# Editing an antibody Fv against an Acinetobacter baumannii winged helix-turn-helix protein

Target, a winged helix-turn-helix domain-containing protein (possibly a single domain of it): VIGIVSQNIDSPTNPVRFTHHKIQIHDLILDSATQTVVRAGNNIELPPIQFKLLKILMRQSPKVVTKQELMMELWGDEEPESDALRSHIYNLRKMVDKPFDPKLLHTVAGVGLKIALEDSAA

Starting Fv: VH: EVQLVESGGGVVQPGGSLRLSCVASGFSFRSTDMNWVRQAPGKGLEWVAFVGFGIDNKYYAESVRGRFTISRDDSKNTVFLQMDSLRPEDTAIYYCAKEPEVYDEDDDDTYFDHWGQGTLVTVSS VL: QSALTQPASVSGSPGQSITISCTGTSSEVGGLKVVSWYRQHPGEAPKAIIFDVSKRPSGISNRFSGSKFGNTASLTISGLQAEDEADYYCAAFGIYQRWLFGGGTKVTVL

This is the structural model for those sequences.
Amino acid sequence: VIGIVSQNIDSPTNPVRFTHHKIQIHDLILDSATQTVVRAGNNIELPPIQFKLLKILMRQSPKVVTKQELMMELWGDEEPESDALRSHIYNLRKMVDKPFDPKLLHTVAGVGLKIALEDSAA
Amino acid sequence: EVQLVESGGGVVQPGGSLRLSCVASGFSFRSTDMNWVRQAPGKGLEWVAFVGFGIDNKYYAESVRGRFTISRDDSKNTVFLQMDSLRPEDTAIYYCAKEPEVYDEDDDDTYFDHWGQGTLVTVSS
Amino acid sequence: QSALTQPASVSGSPGQSITISCTGTSSEVGGLKVVSWYRQHPGEAPKAIIFDVSKRPSGISNRFSGSKFGNTASLTISGLQAEDEADYYCAAFGIYQRWLFGGGTKVTVL
Repeated sequence: VIGIVSQNIDSPTNPVRFTHHKIQIHDLILDSATQTVVRAGNNIELPPIQFKLLKILMRQSPKVVTKQELMMELWGDEEPESDALRSHIYNLRKMVDKPFDPKLLHTVAGVGLKIALEDSAA
Repeated sequence: EVQLVESGGGVVQPGGSLRLSCVASGFSFRSTDMNWVRQAPGKGLEWVAFVGFGIDNKYYAESVRGRFTISRDDSKNTVFLQMDSLRPEDTAIYYCAKEPEVYDEDDDDTYFDHWGQGTLVTVSS
Repeated sequence: QSALTQPASVSGSPGQSITISCTGTSSEVGGLKVVSWYRQHPGEAPKAIIFDVSKRPSGISNRFSGSKFGNTASLTISGLQAEDEADYYCAAFGIYQRWLFGGGTKVTVL
């Protein structure tokens, strides 16, 4: 059984082995059970840190996740080298967003990042 | 002026090892993703390996996975390619290539904006 | 076999325009929005001439232009000159590898 991304399923009605592990925003699909990412029908290979970064953003969509929250979620109490988060964001964007339309990964200056399908009335 | 100077090439027998170096100057190495790209004699370009800035984020072409290791030393502005278990098909000029510097999360220009002149690796018995 | 297909050669006379194609599949290269082109004169390192499909690096003549349609990217050289005689490579992100290059196109100026 294939799960549905962003589905709010009441767990008492489903067998435990068939719980849904997908998050979907527009054409971006993340499957935690298989550790796979699909964007616009294309399978995307991500390093574990970038997969986790994407998962955090998608789970909170469309809310902004602060850089401080991302740092805590990714590295906890261990501080990475300077610019590690910036490097991962840059590379994640190159893999899942830059080659595709519409853009889903957005920087909110001075605040953080979000994944959202926004109106293209810009 | 951006410069990328490769060294460490040479002639080696199959099964041997070499370590290539690429010394960078004229740009912020700490904000720059680095790549190795090779070109066999008379053939086209082939991407080999990538290392990200600020983290140990590395990618390899399938043809070299498990045999080559890319690394960087930001204090020396240097990227390395350790090549083990070399094969005759690894014979090529190896180019060091940089991607554009990343100053904020919105920088996304993506290409090899500067290349070194390359170092020749010959694997023959 | 290259995942990006380019013609082996293209020729033209001085002053003419030529176009080099670079064709991939959606399963290998996504939508071809991250496409760059490199020129290589004999004995020299490659030099970037187009990135992100259609943008020119600083110092590259506006005789070079890039475009795409579907899964085909194109490099156009207008006002062909002798120094344009070189090998030209397209590059894109691959689905399973970070970078893929086309097999290269030799441009001959007649």

The site centred on the target's helical stretch from Asp83 to Met95. It also took in Lys67, the strand residue Thr107, and loops around Asn42 and Lys98. Antibody residues are labelled heavy or light, and unlabelled residues belong to the target. Numbering is sequential along each chain, not by an antibody scheme.

All structures, and all verdicts on whether an edit helped or hurt binding, came from computation rather than measurement. Each variant was built on the running best and compared with it.

## Heavy D33H + V102W

This variant was predicted to destabilize the complex. Heavy Asp33 in CDR-H1 had formed a salt bridge with Lys94, while heavy Val102 in CDR-H3 had rested on Tyr90 and hydrogen-bonded to Arg86 through its backbone. The variant could not be placed reliably, so the lost charge and added bulk were only possible causes. The starting design stayed the running best.

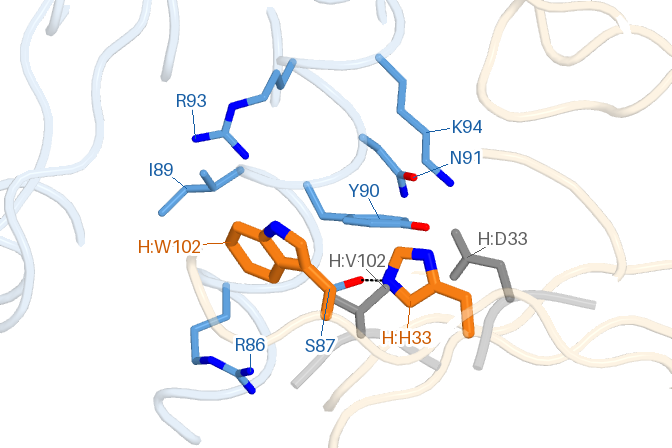
Heavy V102W + D33H near Arg86, Tyr90 and Lys94, with old side chains in gray, new ones in orange and target residues in blue. In every panel, a dashed line is a polar contact in that particular model; the text goes by what most predictions agree on, which may be fewer bonds.

## Light D52S + F93R

The prediction was a strongly destabilized complex, and the pair was dropped. Light Asp52 in CDR-L2 had paired with Lys98, and light Phe93 in CDR-L3 had lain against Lys94 and Met95. No trustworthy binding mode emerged. Removing an acid and adding a cation beside these lysines was plausibly a poor electrostatic match.

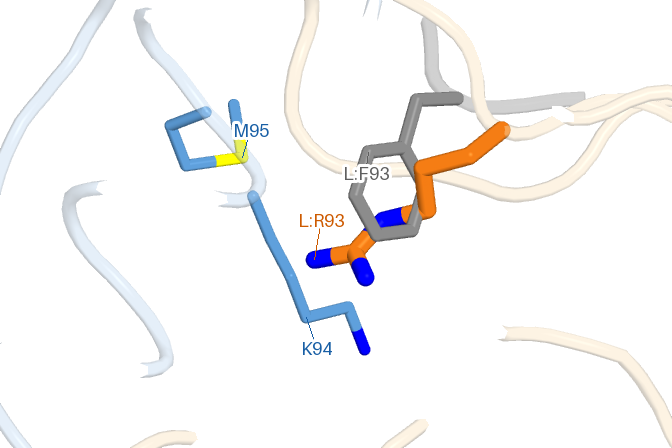
Light F93R beside Lys94 and Met95.

## Heavy D33N + F53A + E99Q

Together these edits were predicted to destabilize the complex severely. Heavy Asp33 and heavy Glu99 had been salt-bridged to Lys94, and heavy Phe53 in CDR-H2 had covered Ser87. Amides keep roughly the shape of the acids without their charge, while alanine gives up the ring. With the pose uncertain, neither kind of loss could be singled out. The starting design remained.

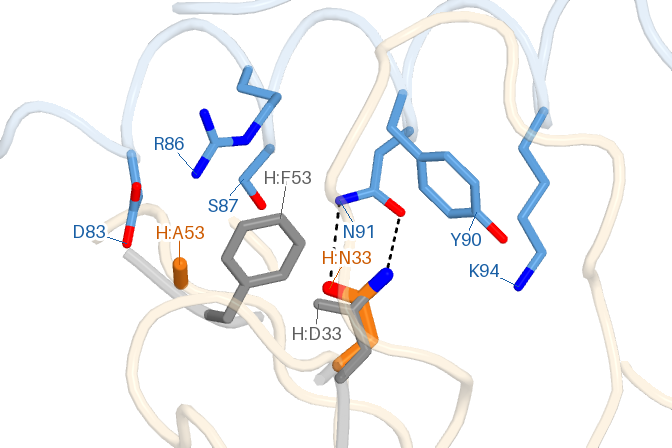
Heavy F53A + D33N near Ser87, Tyr90 and Lys94.

## Heavy D108S + light F93V + Y96E

A large destabilization was predicted for this variant. Heavy Asp108 in CDR-H3 had held Lys98 by a salt bridge, packing and a backbone hydrogen bond. Light Phe93 had contacted Lys94 and Met95, whereas light Tyr96 had only grazed Asn43. The shorter serine and valine may have left the lysines less well covered, but the model gave no dependable pose. None of the edits was kept.

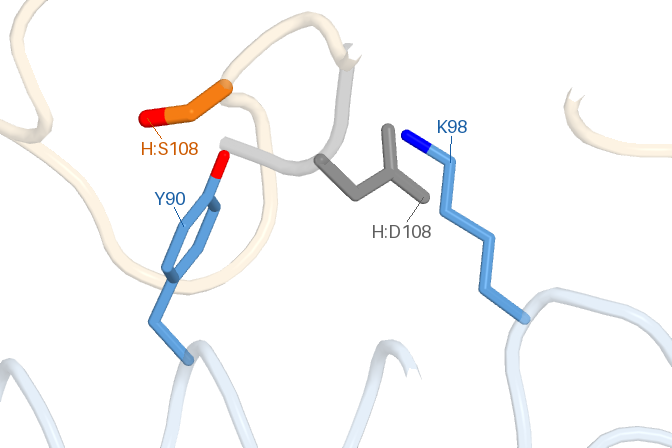
Heavy D108S next to Tyr90 and Lys98.

## Heavy N57Q + E105D + light F93Y

This combination was predicted to stabilize the complex and became the running best. In CDR-H2, heavy Asn57 had scarcely reached the target, but the longer glutamine packed against Pro47 and Asn91 and hydrogen-bonded to Gln50. Heavy Asp105 in CDR-H3 preserved the glutamate's salt bridge to Lys67, gave up packing on Arg86 and gained a hydrogen bond to Thr107. Light Tyr93 stayed on Lys94 but left Met95. The new polar contacts may have helped, though no edit was tested alone.

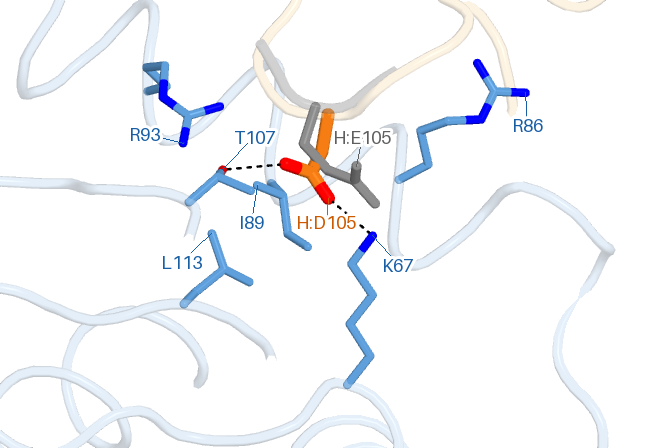
Heavy E105D among Lys67, Arg86, Ile89, Arg93 and Thr107.

## Heavy F53L + G54S + D107G

The complex was predicted to be destabilized, so the running best stood. Heavy Phe53 had spanned Arg86, Ser87 and Tyr90, whereas leucine reached only Ser87. Heavy Ser54, like the glycine before it, made little contact, and heavy Ile55 came away from Ser87 and His88. Heavy Gly107 gained a backbone hydrogen bond to Lys98, which apparently did not offset the thinner packing or the lost acid.

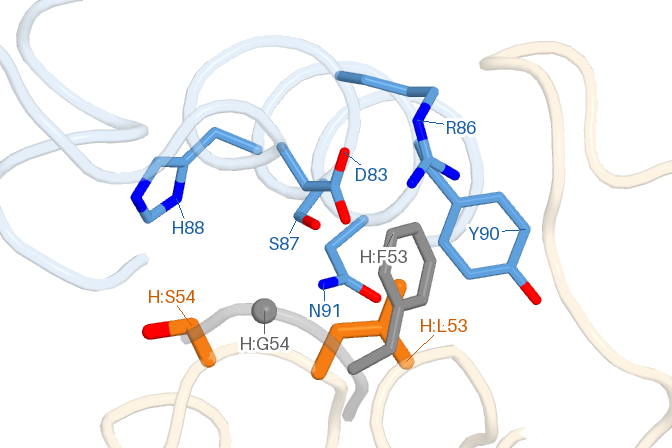
Heavy F53L + G54S near Arg86, Ser87, His88 and Tyr90.

## Light D52T + Y93N

These edits were predicted to destabilize the complex and were set aside. Light Thr52 lost the aspartate's salt bridge to Lys98, and light Asn93 only brushed Lys94, where tyrosine had packed. Light Val34 also left Lys98, although CDR-H3 picked up hydrogen bonds to these lysines. An aromatic ring can cover a lysine's hydrocarbon stem, which a small amide probably did less well.

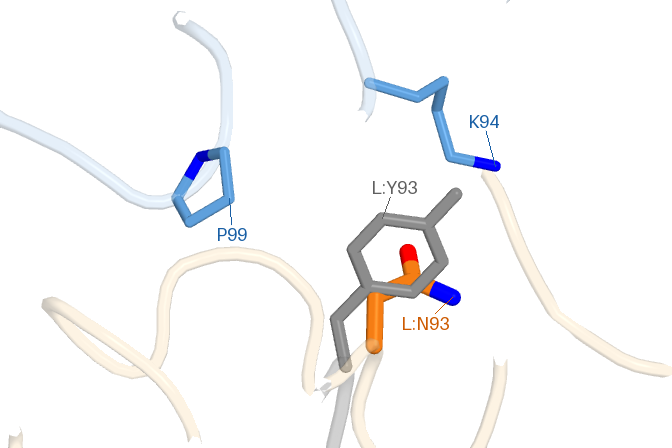
Light Y93N near Lys94 and Pro99.

## Heavy G54H + I55R + D105W

Destabilization was the predicted result, leaving the running best unchanged. Heavy His54 gained packing on Glu81, Ala84 and Ser87, but heavy Arg55 lost the isoleucine's fit along the helix. Heavy Trp105 spread across Lys67, Leu85, Arg86, Ile89, Gly112 and Leu113, at the cost of the Lys67 salt bridge and the Thr107 hydrogen bond. Broader contact may have been a poor substitute for charge pairing.

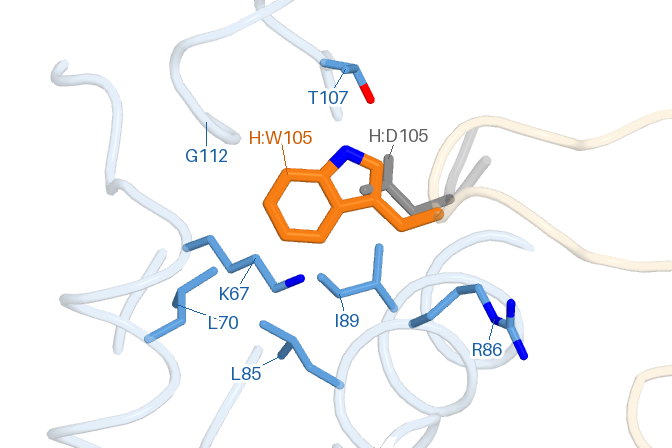
Heavy D105W among Lys67, Leu85, Arg86, Ile89 and Gly112.

## Heavy D33I + D108Q + light K33Y

This variant was predicted to destabilize the complex and was not carried forward. Heavy Ile33 and heavy Gln108 packed on Tyr90, but the aspartates' salt bridges to Lys94 and Lys98 were gone. In CDR-L1, light Tyr33 lay on Pro99 and Phe100 without the lysine's bridge to Asp101. Lys67 also switched partners from heavy Asp105 to heavy Asp104. The combined loss of charge pairing was a plausible cause.

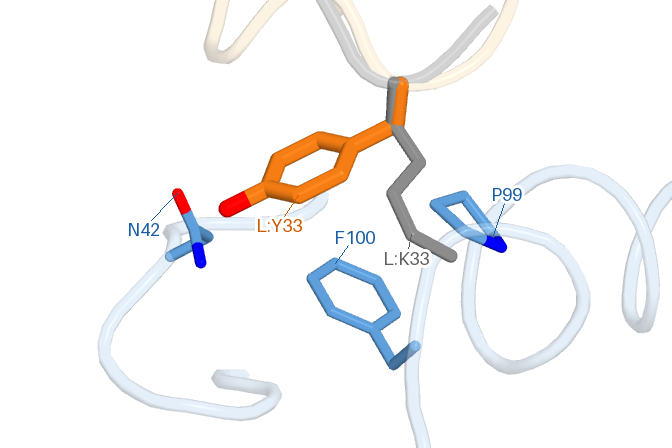
Light K33Y near Asn42, Pro99 and Phe100, with the old binder laid onto the new pose.

## Light G31R + K33V

The pair was predicted to stabilize the complex, making it the running best. Light Val33 gave up the salt bridge to Asp101 but packed on Pro99, Phe100 and Asp101, and light Tyr93 gained contact with Lys98 and Pro99. A compact hydrophobic side chain may have suited this loop. Light Arg31, like the glycine, had no lasting target contact, so its contribution was unclear. The gain came even though light Asp52 lost its bridge to Lys98.

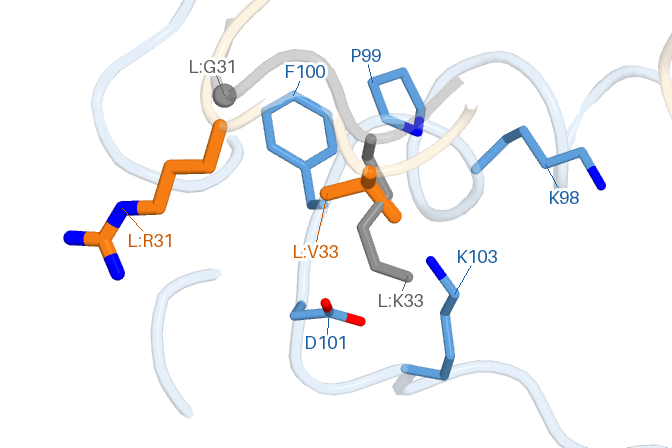
Light K33V + G31R by Lys98, Pro99, Phe100 and Asp101.

## Heavy Y103F + D106N

These CDR-H3 edits were predicted to leave stability about the same and were not adopted. Heavy Phe103 skimmed Arg86 just as tyrosine had. Heavy Asn106 only grazed Arg93 and Thr107, where aspartate had packed on Thr107. Neither original side chain had formed a salt bridge, which may explain the tolerance.

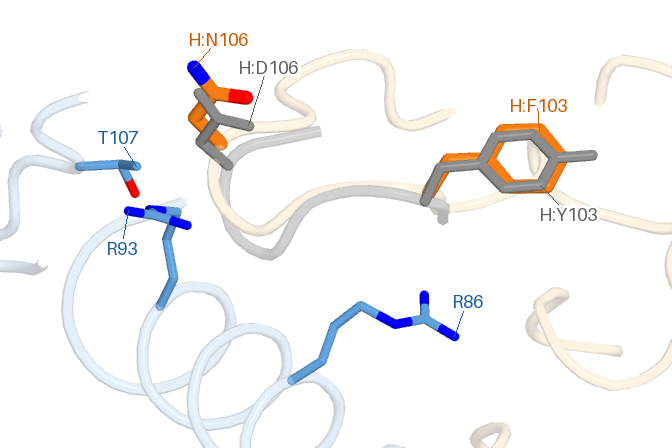
Heavy D106N + Y103F near Arg86, Arg93 and Thr107.

## Heavy I55G

Predicted stability was essentially unchanged, and the running best kept its isoleucine. Glycine lost the packing on Ser87 and His88. Meanwhile heavy Asp33 gained contact with Tyr90, and the backbone hydrogen bond of heavy Phe53 moved from Ser87 to Asn91. The isoleucine's contacts therefore seemed dispensable or readily compensated.

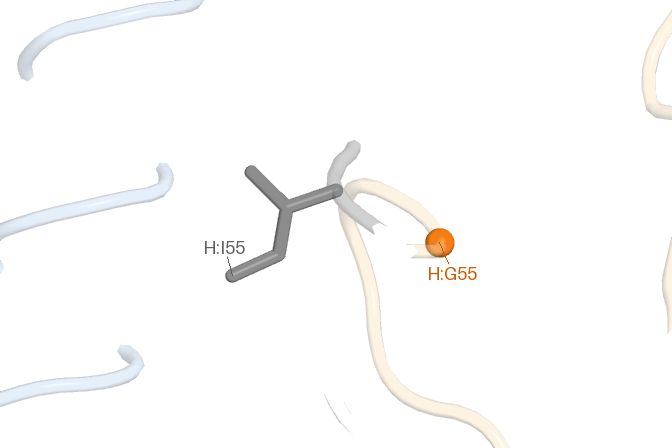
Heavy I55G, with the old binder laid onto the new pose and no target residue close enough to draw.

## Heavy D108E

This edit was predicted neither to stabilize nor to destabilize the complex, and was not kept. The longer acid packed on Tyr90 and retained the backbone hydrogen bond to Lys98, but lost the salt bridge and packing there. That particular bridge appeared unnecessary, at least while the charge was retained.

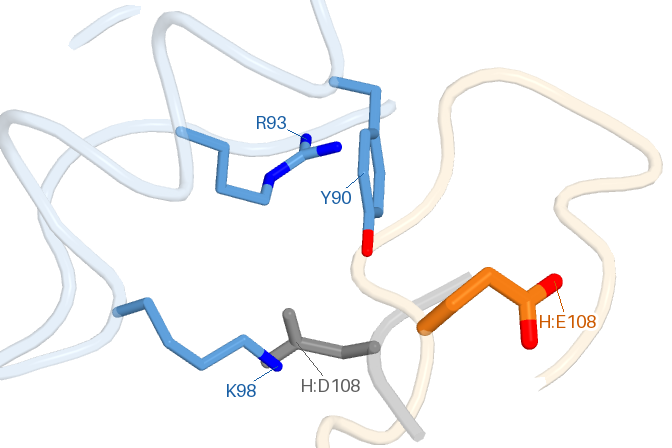
Heavy D108E near Tyr90, Arg93 and Lys98.

## Heavy F53L

Alone, this edit had a roughly neutral predicted effect, and the running best stayed. Leucine kept contact with Ser87 and Tyr90 but not Arg86, and the backbone hydrogen bond shifted to Asn91. A ring was apparently not required. The earlier setback with heavy F53L + G54S + D107G may thus have come from the companion edits or the different background.

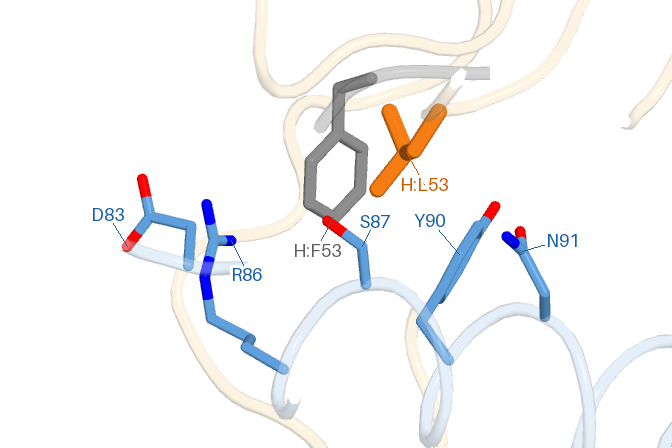
Heavy F53L near Arg86, Ser87, Tyr90 and Asn91.

## Light Y96N

This single CDR-L3 edit was predicted to stabilize the complex and became the running best. Light Tyr96 had hydrogen-bonded to the backbone of Asn43. Asparagine bonded to the backbones of Asn43 and Glu45 and packed against Ile44, Glu45 and Met95. New hydrogen bonds also linked heavy Tyr59 to Glu45, light Tyr93 to Lys94 and light Gln97 to Asn91, while some CDR-H2 contacts loosened. A small amide, able to donate and accept hydrogen bonds, probably let the loop sit closer to the target's backbone.

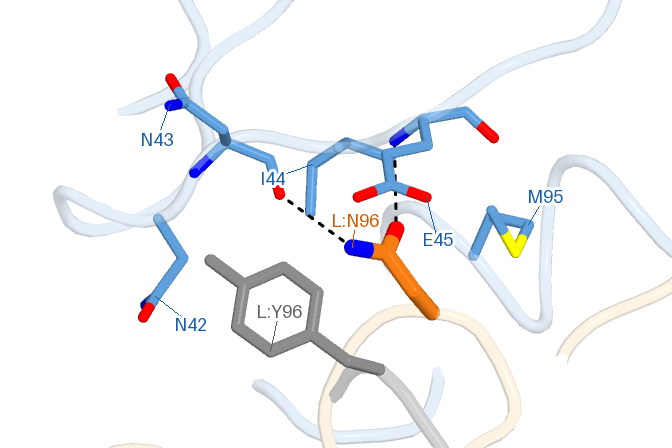
Light Y96N against Asn43, Ile44, Glu45 and Met95.

## Heavy D105T + T110K

The variant was predicted to destabilize the complex and was discarded. Heavy Asp105 had by now been salt-bridged to Lys67 and Arg93. Threonine kept packing in that pocket but could not pair with either charge. Heavy Lys110 added packing on Lys94 and Lys98, where threonine had hardly touched, yet placed a like charge near Lys94. Heavy Gln57 also lost Pro47 and Gln50. Either edit could have worsened the electrostatic match.

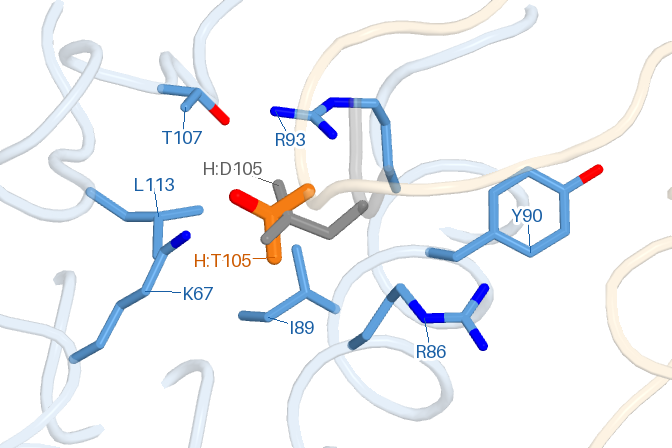
Heavy D105T among Lys67, Arg86, Ile89 and Arg93.

## The final design

The overall best carried heavy N57Q + E105D and light G31R + K33V + F93Y + Y96N. It was predicted to form a far more stable complex than the starting Fv, with a confidently modelled interface.

Final Fv: VH: EVQLVESGGGVVQPGGSLRLSCVASGFSFRSTDMNWVRQAPGKGLEWVAFVGFGIDQKYYAESVRGRFTISRDDSKNTVFLQMDSLRPEDTAIYYCAKEPEVYDDDDDDTYFDHWGQGTLVTVSS VL: QSALTQPASVSGSPGQSITISCTGTSSEVGRLVVVSWYRQHPGEAPKAIIFDVSKRPSGISNRFSGSKFGNTASLTISGLQAEDEADYYCAAYGINQRWLFGGGTKVTVL

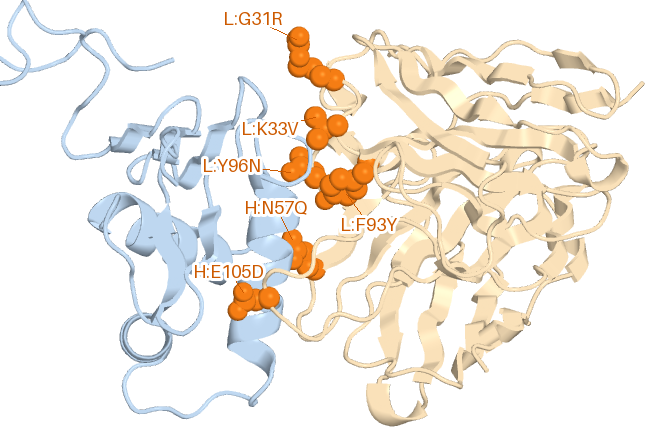
The whole final complex, with the target in pale blue, the binder in pale orange and side chains that differ from the start as orange spheres.

## What this target wants from a binder

The predictions favored acids facing the target's basic residues: heavy Asp33 and heavy Glu99 at Lys94, and heavy Asp105 between Lys67 and Arg93. Every variant that removed one of these charges fared worse, though always alongside other edits. The bridges to Lys98 seemed less critical, since that of light Asp52 came and went and that of heavy Asp108 was absent from the final model.

Around these charges, the models favored an aromatic ring at light 93 over Lys94, a compact hydrophobic residue at light 33 on Pro99 and Phe100, and glutamine at heavy 57 reaching Gln50. Heavy Val102 and either phenylalanine or leucine at heavy 53 covered Tyr90. The clearest single-edit gain was asparagine at light 96, bonded to the backbone of the Asn43 to Glu45 loop. Heavy 55, 103 and 106 appeared tolerant.

The predictions argued against adding cations near Lys94, shrinking the ring at light 93, and trading the central acids for neutral side chains, even ones that touched more of the target.